# Mutating a helical minibinder against a fungal serine hydrolase

The surface covered by the binder belonged to a serine hydrolase domain-containing protein from Aspergillaceae. Formed from short helices and loops, it displayed a pair of adjacent phenylalanines, several prolines and scattered charged side chains.

Target sequence: MRFLSLHGSLSSGPTFDAQLGPLQQNLAADNAASFYFINAQLYGKAPEGNEGFFGPPPHYRWLDYQGVETEALHQSVRGARGNSDAPAEELLSGMIPVDITWANHKDIMEYLDKKLEENPDIEGICGYSEGASIASTYILHEQKMEQEHGRPRRIKCGIFFTGLPPIDEKKGYIFADQREEMIDIQSIHVIGAADPFRCGADSLYNVCDPDTAQFFDTGKGHTVPRSGPIITELGDAIREMIQRAKEE

Starting binder, 94 residues in four helices: MYEEEFKEFKNKEELVDEIWEENEELGFLIMILIDLMLLLGLFGFSKEEIKEYIKEAKEYLDAVKEKAKEYGLEERMEPIIEMLEKGIEEYEKR

Computed backbone of the complex, before any changes:
């Protein structure tokens, strides 16, 4: 299965390719999956000298925050620890602006539609962090287009690495209590139990149908797995998900 | 292949993982700081909001330096600490 692959904020397609290197090697061994990396449409600016964290330039971002001023968020990262009893959506709301207008939402949906039209063999989507938010938003876009216009869905499964919830154009992040429809396709949610921002990934999982969504815990932080037996385990989970998606 | 162009990126990701395995508290502090650098770039925070996050980031960076010295990891962690210092300085100027 071929996956449309969406990088994180202030990153790039080539950087996400490098992040997935070991997992790609595992999945390529039996041709189980391959990945098609694209760049977001907007330039971003990582801090100078931080290429060790964000990869080499150019740096891209998915979302246009222009003209948005946040009313939140002097809350300390300490208050958003993953061991809190508070709901994930409440924790995330204390860390980042969640009810903002995303100026380029329509442009992103059209961009992804075009990429899939140009590459008709792509039936999977994956994303890291902000890219997972965009990937899940596109899945909901396809569900809406099918319901309202009878347009067939192309995406049959998703992989979300340390994700964030999908976005509504006008309401910002979509939480489980604010949606009328779940994400109903097969998905794997790669989550770091020690990630101080884990609440983003939990909030994304919560908008998915629990019968089709699977957790995969790395036991680490806000990272993609790169070594050890976890690569084999995740590769096997992805192969099983692909099989379930093909049976539908 | 992106091997040479991405070698520094891969080496620093591996170093963060190694520090985490040796000292979870220090690894956690480093991950908080990296995530703060991303957060400050991602959203259109006001100048006053940036000031508050930078104040918190400086406190975490001081703790990282003290822990690195305590555990004899100063030289090994120097590339990470220098990157974090540069990131904080760049956001402070904005």
């Amino acid at each position: 299965m071929r996956f449309l692959s969406l990088h994180g904020s202030l990153s790039s397609g080539p950087t996400f390719d490098a992040q997935l290197g070991p997992l790609q090697q595992n999945l390529a061994a039996d041709n189980a999956a391959s990945f098609y990396f694209i760049n977001a449409q907007l330039y971003g600016k990582a801090p100078e000298g931080n290429e060790g964290f964000f990869g080499p330039p150019p740096h891209y971002r998915w979302l246009d925050y222009q003209g948005v001023e946040t009313e939140a968020l002097h809350q300390s990262v300490r208050g958003a620890r993953g061991n809190s009893d508070a709901p994930a959506e409440e924790l995330l709301s204390g860390m980042i602006p969640v009810d903002i207008t995303w100026a380029n939402h329509k442009d992103i949906m059209e961009y992804l539609d075009k990429k899939l039209e140009e590459n008709p063999d792509i039936e999977g989507i994956c994303g890291y962090s902000e890219g997972a938010s965009i990937a899940s938003t596109y899945i909901l876009h396809e569900q809406k287009m099918e319901q309202e216009h009878g347009r067939p869905r192309r995406i049959k499964c998703g992989i979300f690495f340390t994700g964030l919830p999908p976005i509504d154009e006008k309401k910002g992040y979509i939480f489980a209590d604010q949606r009328e429809e779940m994400i109903d396709i097969q998905s794997i949610h790669v989550i770091g139990a020690a990630d101080p921002f884990r609440c983003g990934a939990d909030s994304l999982y919560n908008v998915c149908d629990p019968d089709t969504a699977q957790f995969f815990d790395t036991g680490k932080g806000h990272t993609v797995p790169r070594s050890g037996p976890i690569i084999t385990e995740l590769g096997d989970a992805i192969r099983e998900m692909i099989q379930r998606a093909k049976e539908e | 292949m992106y091997e040479e162009e991405f070698k520094e990126f891969k080496n620093k990701e591996e170093l963060v993982d190694e520090i985490w395995e040796e000292n979870e508290e220090l690894g956690f502090l480093i991950m908080i700081l990296i995530d703060l650098m991303l957060l400050l770039g991602l959203f259109g925070f006001s100048k006053e909001e940036i000031k508050e996050y930078i104040k918190e980031a400086k406190e975490y960076l001081d703790a990282v330096k003290e822990k690195a010295k305590e555990y004899g990891l100063e030289e090994r962690m120097e590339p990470i600490i220098e990157m974090l210092e540069k990131g904080i300085e760049e956001y402070e100027k904005r």

All structures and effects described here came from computation, not experiment. Each mutant was compared with its parent, the best design up to that point.

## Histidine in place of Phe9

Phe9, in the binder's first helix, lay against target Thr15, Gln19, Phe53, Phe54 and Gly55. Per the model, histidine here severely impaired recognition of the target. No reliable bound arrangement emerged, suggesting that a smaller, more polar ring could not replace phenylalanine beside the aromatic pair.

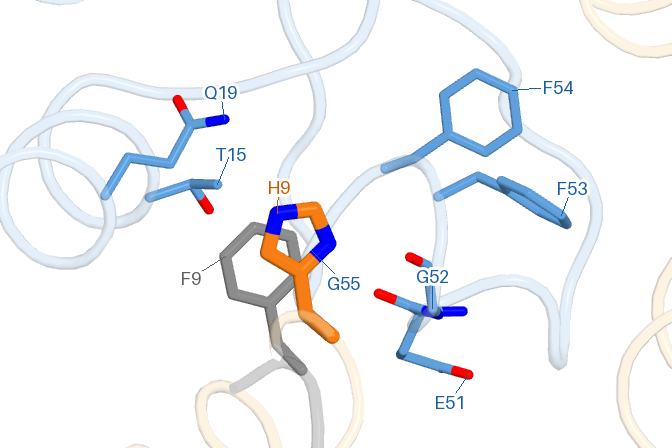
Histidine in place of Phe9 near target Thr15, Gln19, Phe53 and Phe54, with the old side chain gray, the new one orange and target residues blue. Each close-up shows one of several predicted models, with close polar atoms joined by dashes; the text follows the consensus of the predictions, so the two can differ.

## Methionine in place of Leu39

Leu39, in the second helix, only grazed target Ile96. The mutation was predicted to stabilize binding, and the mutant became the parent. Methionine reached target Val77, probably because its longer, flexible chain spanned a gap that leucine could not. Binder Met37 also gained contact with target Phe54.

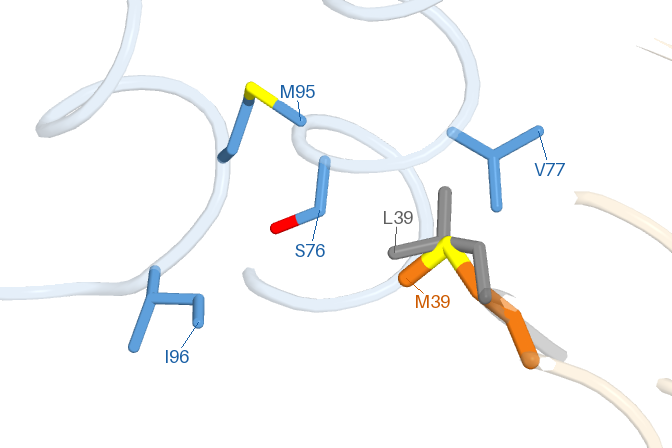
Methionine in place of Leu39, with target Val77 and Ile96.

## Glutamate in place of Asp17, aspartate in place of Glu52

Asp17, in the first helix, brushed target Lys220, Thr223 and Arg226, while Glu52, in the third, brushed target His74. Modelled recognition was poorer than in the parent. Glu17 formed a salt bridge with target Lys220, but Asp52 made no lasting contact, and binder Glu8 left target Gly52. The two mutations' effects could not be separated.

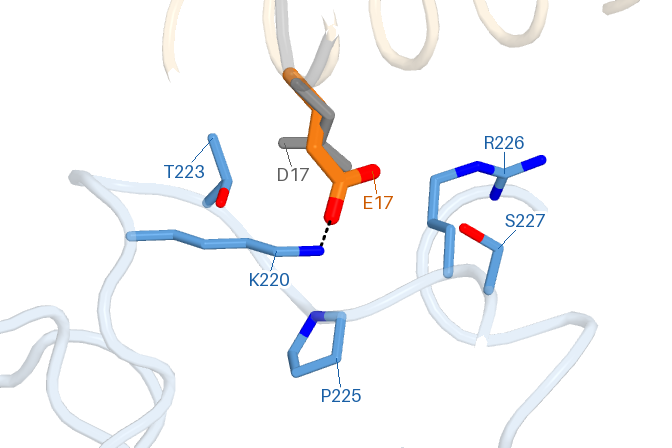
Glutamate in place of Asp17, with target Lys220, Thr223 and Arg226.

## Glutamate in place of Asp17, phenylalanine in place of Tyr91

The same mutation of the lightly engaged Asp17 was paired with one at Tyr91, which rested on target Pro47 from the fourth helix. The model indicated weaker recognition. Phe91 kept the proline contact, the salt bridge reappeared, and binder Glu8 again left target Gly52. Glu17 was common to both rejected mutants, which made it suspect, although it was never tested alone.

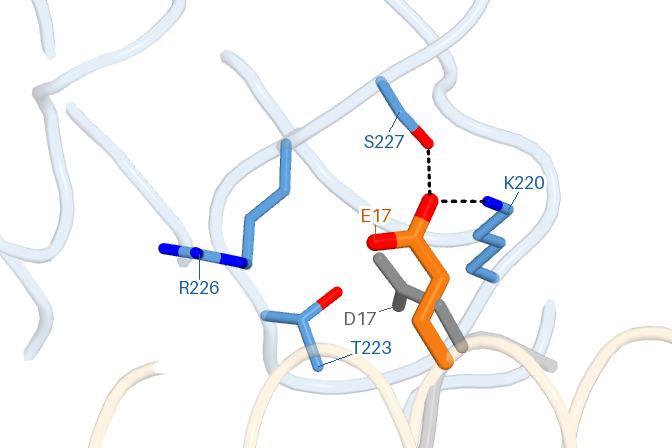
Glutamate in place of Asp17 in this second pairing, near target Lys220 and Arg226.

## Glutamate in place of Met31, phenylalanine in place of Tyr60

Met31, in the second helix, touched target Pro196, His222 and Thr223; Tyr60, in the third, hydrogen-bonded to target Arg81. The pair was computed to be roughly neutral for binding and was not kept. Glu31 gained a hydrogen bond to the target's His222 backbone but approached the like-charged Asp195. Phe60 still lay against the arginine, without a hydrogen bond. Gains and losses may have cancelled.

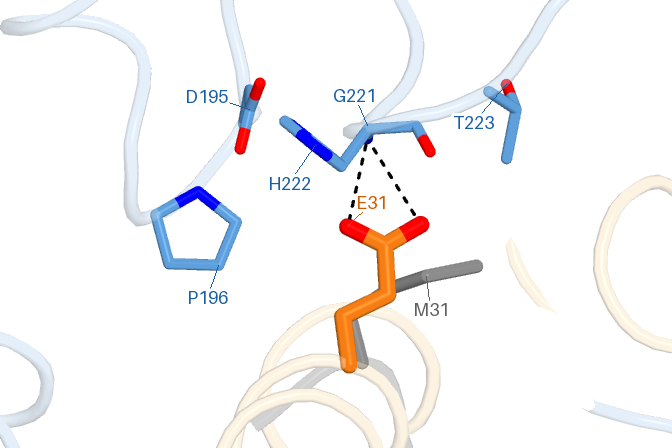
Glutamate in place of Met31, with target Asp195, Pro196 and His222.

## Methionine in place of Leu38

Leu38, in the second helix, contacted target Ser9, Leu10 and Phe54. Predicted recognition about equalled that of the parent, which was retained. Methionine touched the same three residues, so either nonpolar chain seemed to suit this site.

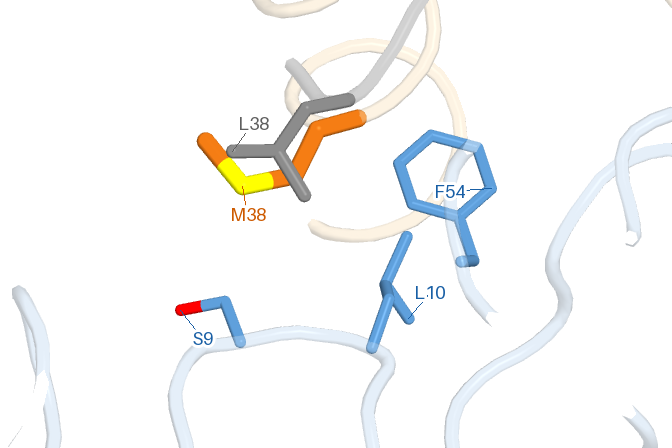
Methionine in place of Leu38, with target Ser9, Leu10 and Phe54.

## Phenylalanine in place of Trp20, methionine in place of Leu38, isoleucine in place of Leu42

Trp20, in the first helix, covered target Ala194, Lys220 and Gly221. Leu38 sat as before, and nearby Leu42 met target Ser9, Arg61 and Tyr65. Per the model, the combination enhanced recognition, and all three mutations were carried forward.

Phe20 gave up the lysine contact, Met38 kept its partners, and Ile42 added target Leu10. Binder Gly41 and Arg94 gained hydrogen bonds to the backbone of target Lys45 and Ala46, respectively. Since Met38 alone had been neutral, the benefit probably involved position 20, position 42 or both.

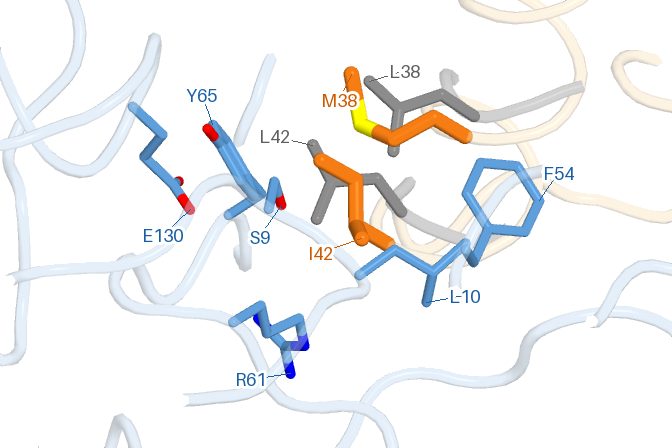
Isoleucine in place of Leu42 and methionine in place of Leu38, with target Ser9, Leu10, Phe54, Arg61 and Tyr65.

## Aspartate in place of Glu21, aspartate in place of Gly44

Glu21, in the first helix, formed a salt bridge with target Lys220, whereas Gly44, in a loop, had no persistent partner. The computed effect on binding was stabilizing, and this mutant became the parent. Asp21 preserved the bridge and Asp44 stayed clear of the target, so the contacts did not explain the gain.

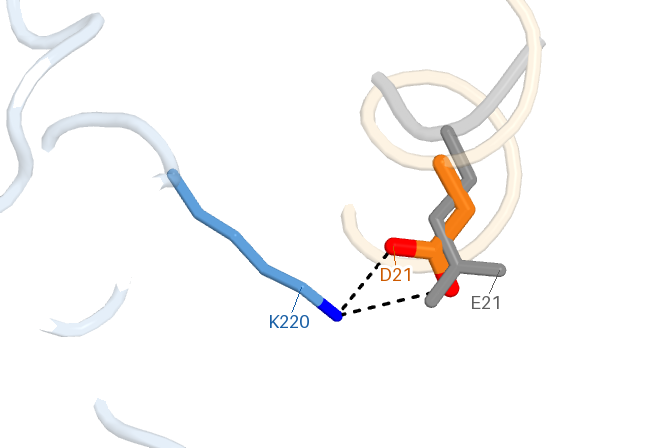
Aspartate in place of Glu21, with target Lys220.

## Leucine in place of Phe6, glutamine in place of Phe9, threonine in place of Ile34

Phe6, in the first helix, lay against target Pro14, Thr15, Ala18 and Pro56. Phe9 and the second helix's Ile34 both touched target Phe53. Predicted recognition was far poorer than in the parent. Leu6 lost steady contact, Gln9 touched only target Glu51, and Thr34 remained on target Phe53. Removing two aromatic anchors probably cost much of the nonpolar packing, consistent with the histidine mutant, though no single mutation could be blamed.

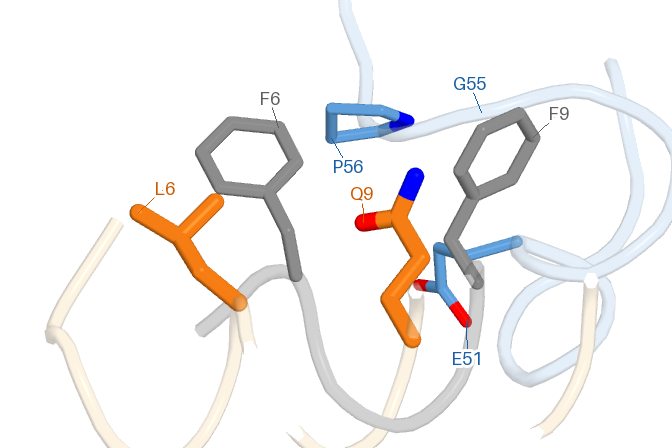
Glutamine in place of Phe9 and leucine in place of Phe6, with the old binder overlaid on the new pose near target Glu51, Gly55 and Pro56.

## Aspartate in place of Tyr91

Tyr91 still rested on target Pro47. By the model's estimate, aspartate here impaired recognition. It touched the proline, but binder Arg94 lost its hydrogen bond to target Ala46. A short, charged group was probably a poorer cover for proline than an aromatic ring.

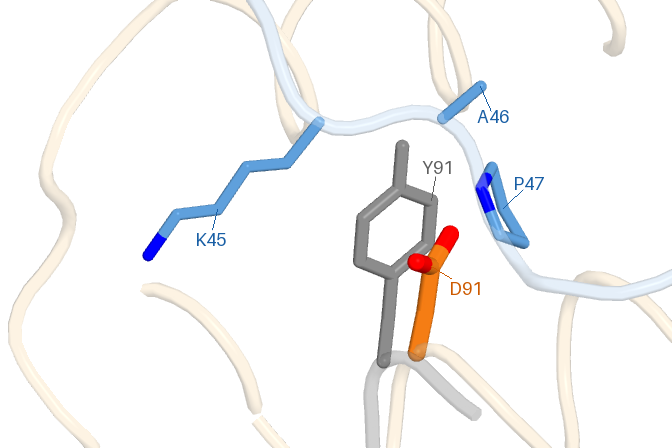
Aspartate in place of Tyr91, with target Lys45, Ala46 and Pro47.

## Arginine in place of Met37, arginine in place of Met83

Met37, in the second helix, touched target Phe54. Met83, in the fourth, touched target Gly52 and Phe53 and made a backbone hydrogen bond with Asn50. The mutations were predicted to be strongly destabilizing for binding. The model found no dependable complex, plausibly because one or both charges intruded on the nonpolar packing around the phenylalanines.

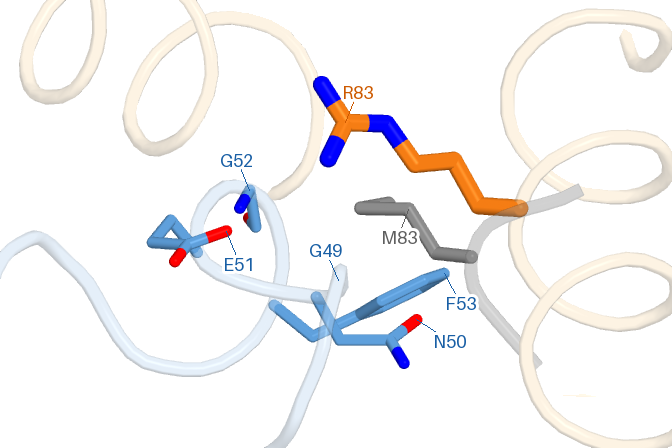
Arginine in place of Met83, with target Asn50, Gly52 and Phe53.

## Tyrosine in place of Phe20, histidine in place of Gly41

Phe20 touched target Ala194 and Gly221, and Gly41, in the second helix, shared a backbone hydrogen bond with target Lys45. Computed recognition fell below that of the parent. Tyr20 hydrogen-bonded to the target's Ala194 backbone, and His41 pressed against target Lys45, Ala46 and Pro47. However, binder Met37 lost target Phe54 and Met38 lost Ser9, hinting that the added bulk shifted the second helix.

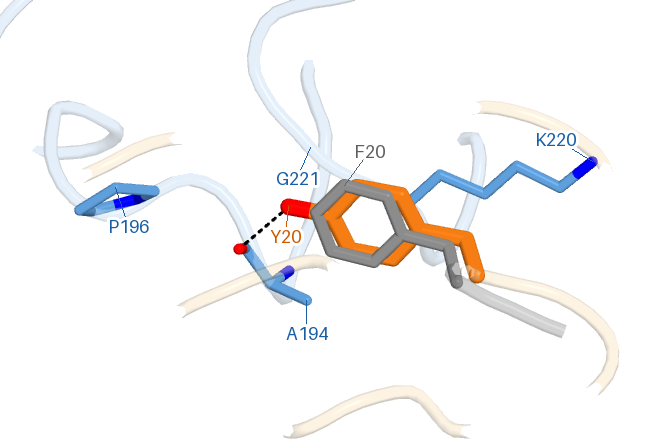
Tyrosine in place of Phe20, with target Ala194, Lys220 and Gly221.

## Tyrosine in place of Gly41

Gly41 again began with its backbone bonded to target Lys45. Per the model, tyrosine weakened recognition. The ring reached target Pro47 and Phe54, but the backbone bond vanished, and binder Phe9 and Lys12 lost target Phe53. As the histidine at 41 had hinted, this close approach seemed to leave little room for a ring.

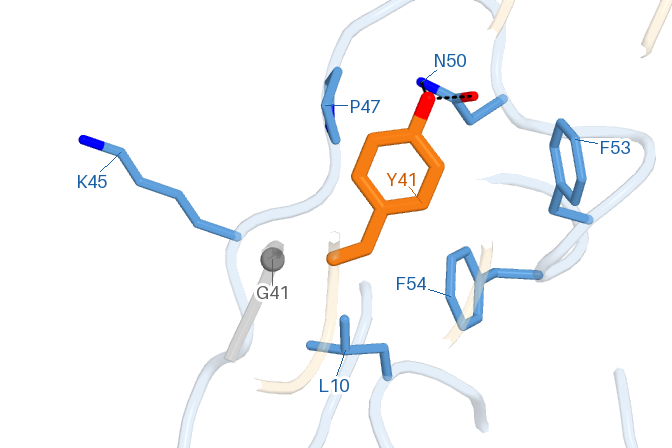
Tyrosine in place of Gly41, with target Lys45, Pro47, Phe53 and Phe54.

## Threonine in place of Phe20

Phe20 lay on target Ala194 and Gly221. Threonine was predicted to stabilize binding and was kept. It only skimmed those residues, while binder Asp21 settled against target Lys220 and binder Glu14 formed a salt bridge with target Arg226. The smaller side chain may have let the first helix seat its acidic groups better.

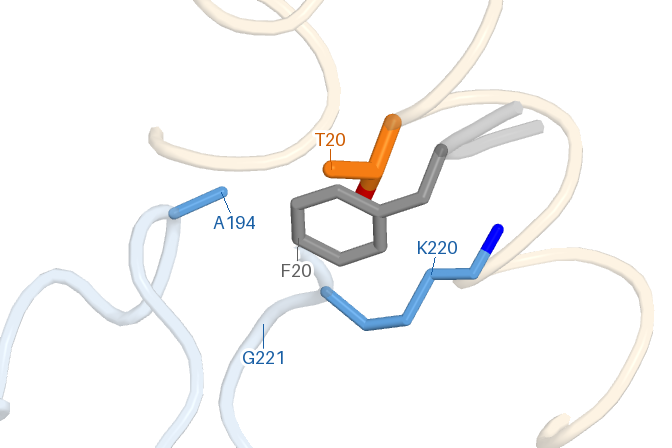
Threonine in place of Phe20, with target Ala194, Lys220 and Gly221.

## What the predictions favored

The threonine mutant was the best design overall, with a confidently modelled interface and far better predicted binding than the start. It carried Thr20, Asp21, Met38, Met39, Ile42 and Asp44.

Final sequence: MYEEEFKEFKNKEELVDEITDENEELGFLIMILIDLMMMLGIFDFSKEEIKEYIKEAKEYLDAVKEKAKEYGLEERMEPIIEMLEKGIEEYEKR

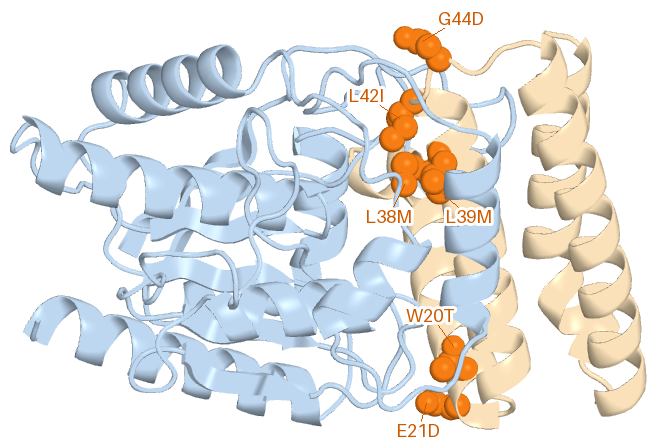
The final complex, with the target pale blue, the binder pale orange and side chains that differ from the start as orange spheres.

The predictions favored a nonpolar cover for target Phe53 and Phe54, supplied by binder Phe9, Ile34, Met37, Met83 and leucine or methionine at 38. Aromatic rings at binder positions 6 and 91 lay on target prolines, and methionine at 39 and isoleucine at 42 extended the packing. At the edge, binder Glu14 and Asp21 paired with target Arg226 and Lys220, with the small threonine preferred at 20. Glycine at 41 suited the backbone approach to target Lys45.

The model disfavored polar or charged replacements around the phenylalanine pair, aspartate at 91, rings at 41 and both mutants bearing glutamate at 17. New contacts tended not to pay when established ones were lost nearby.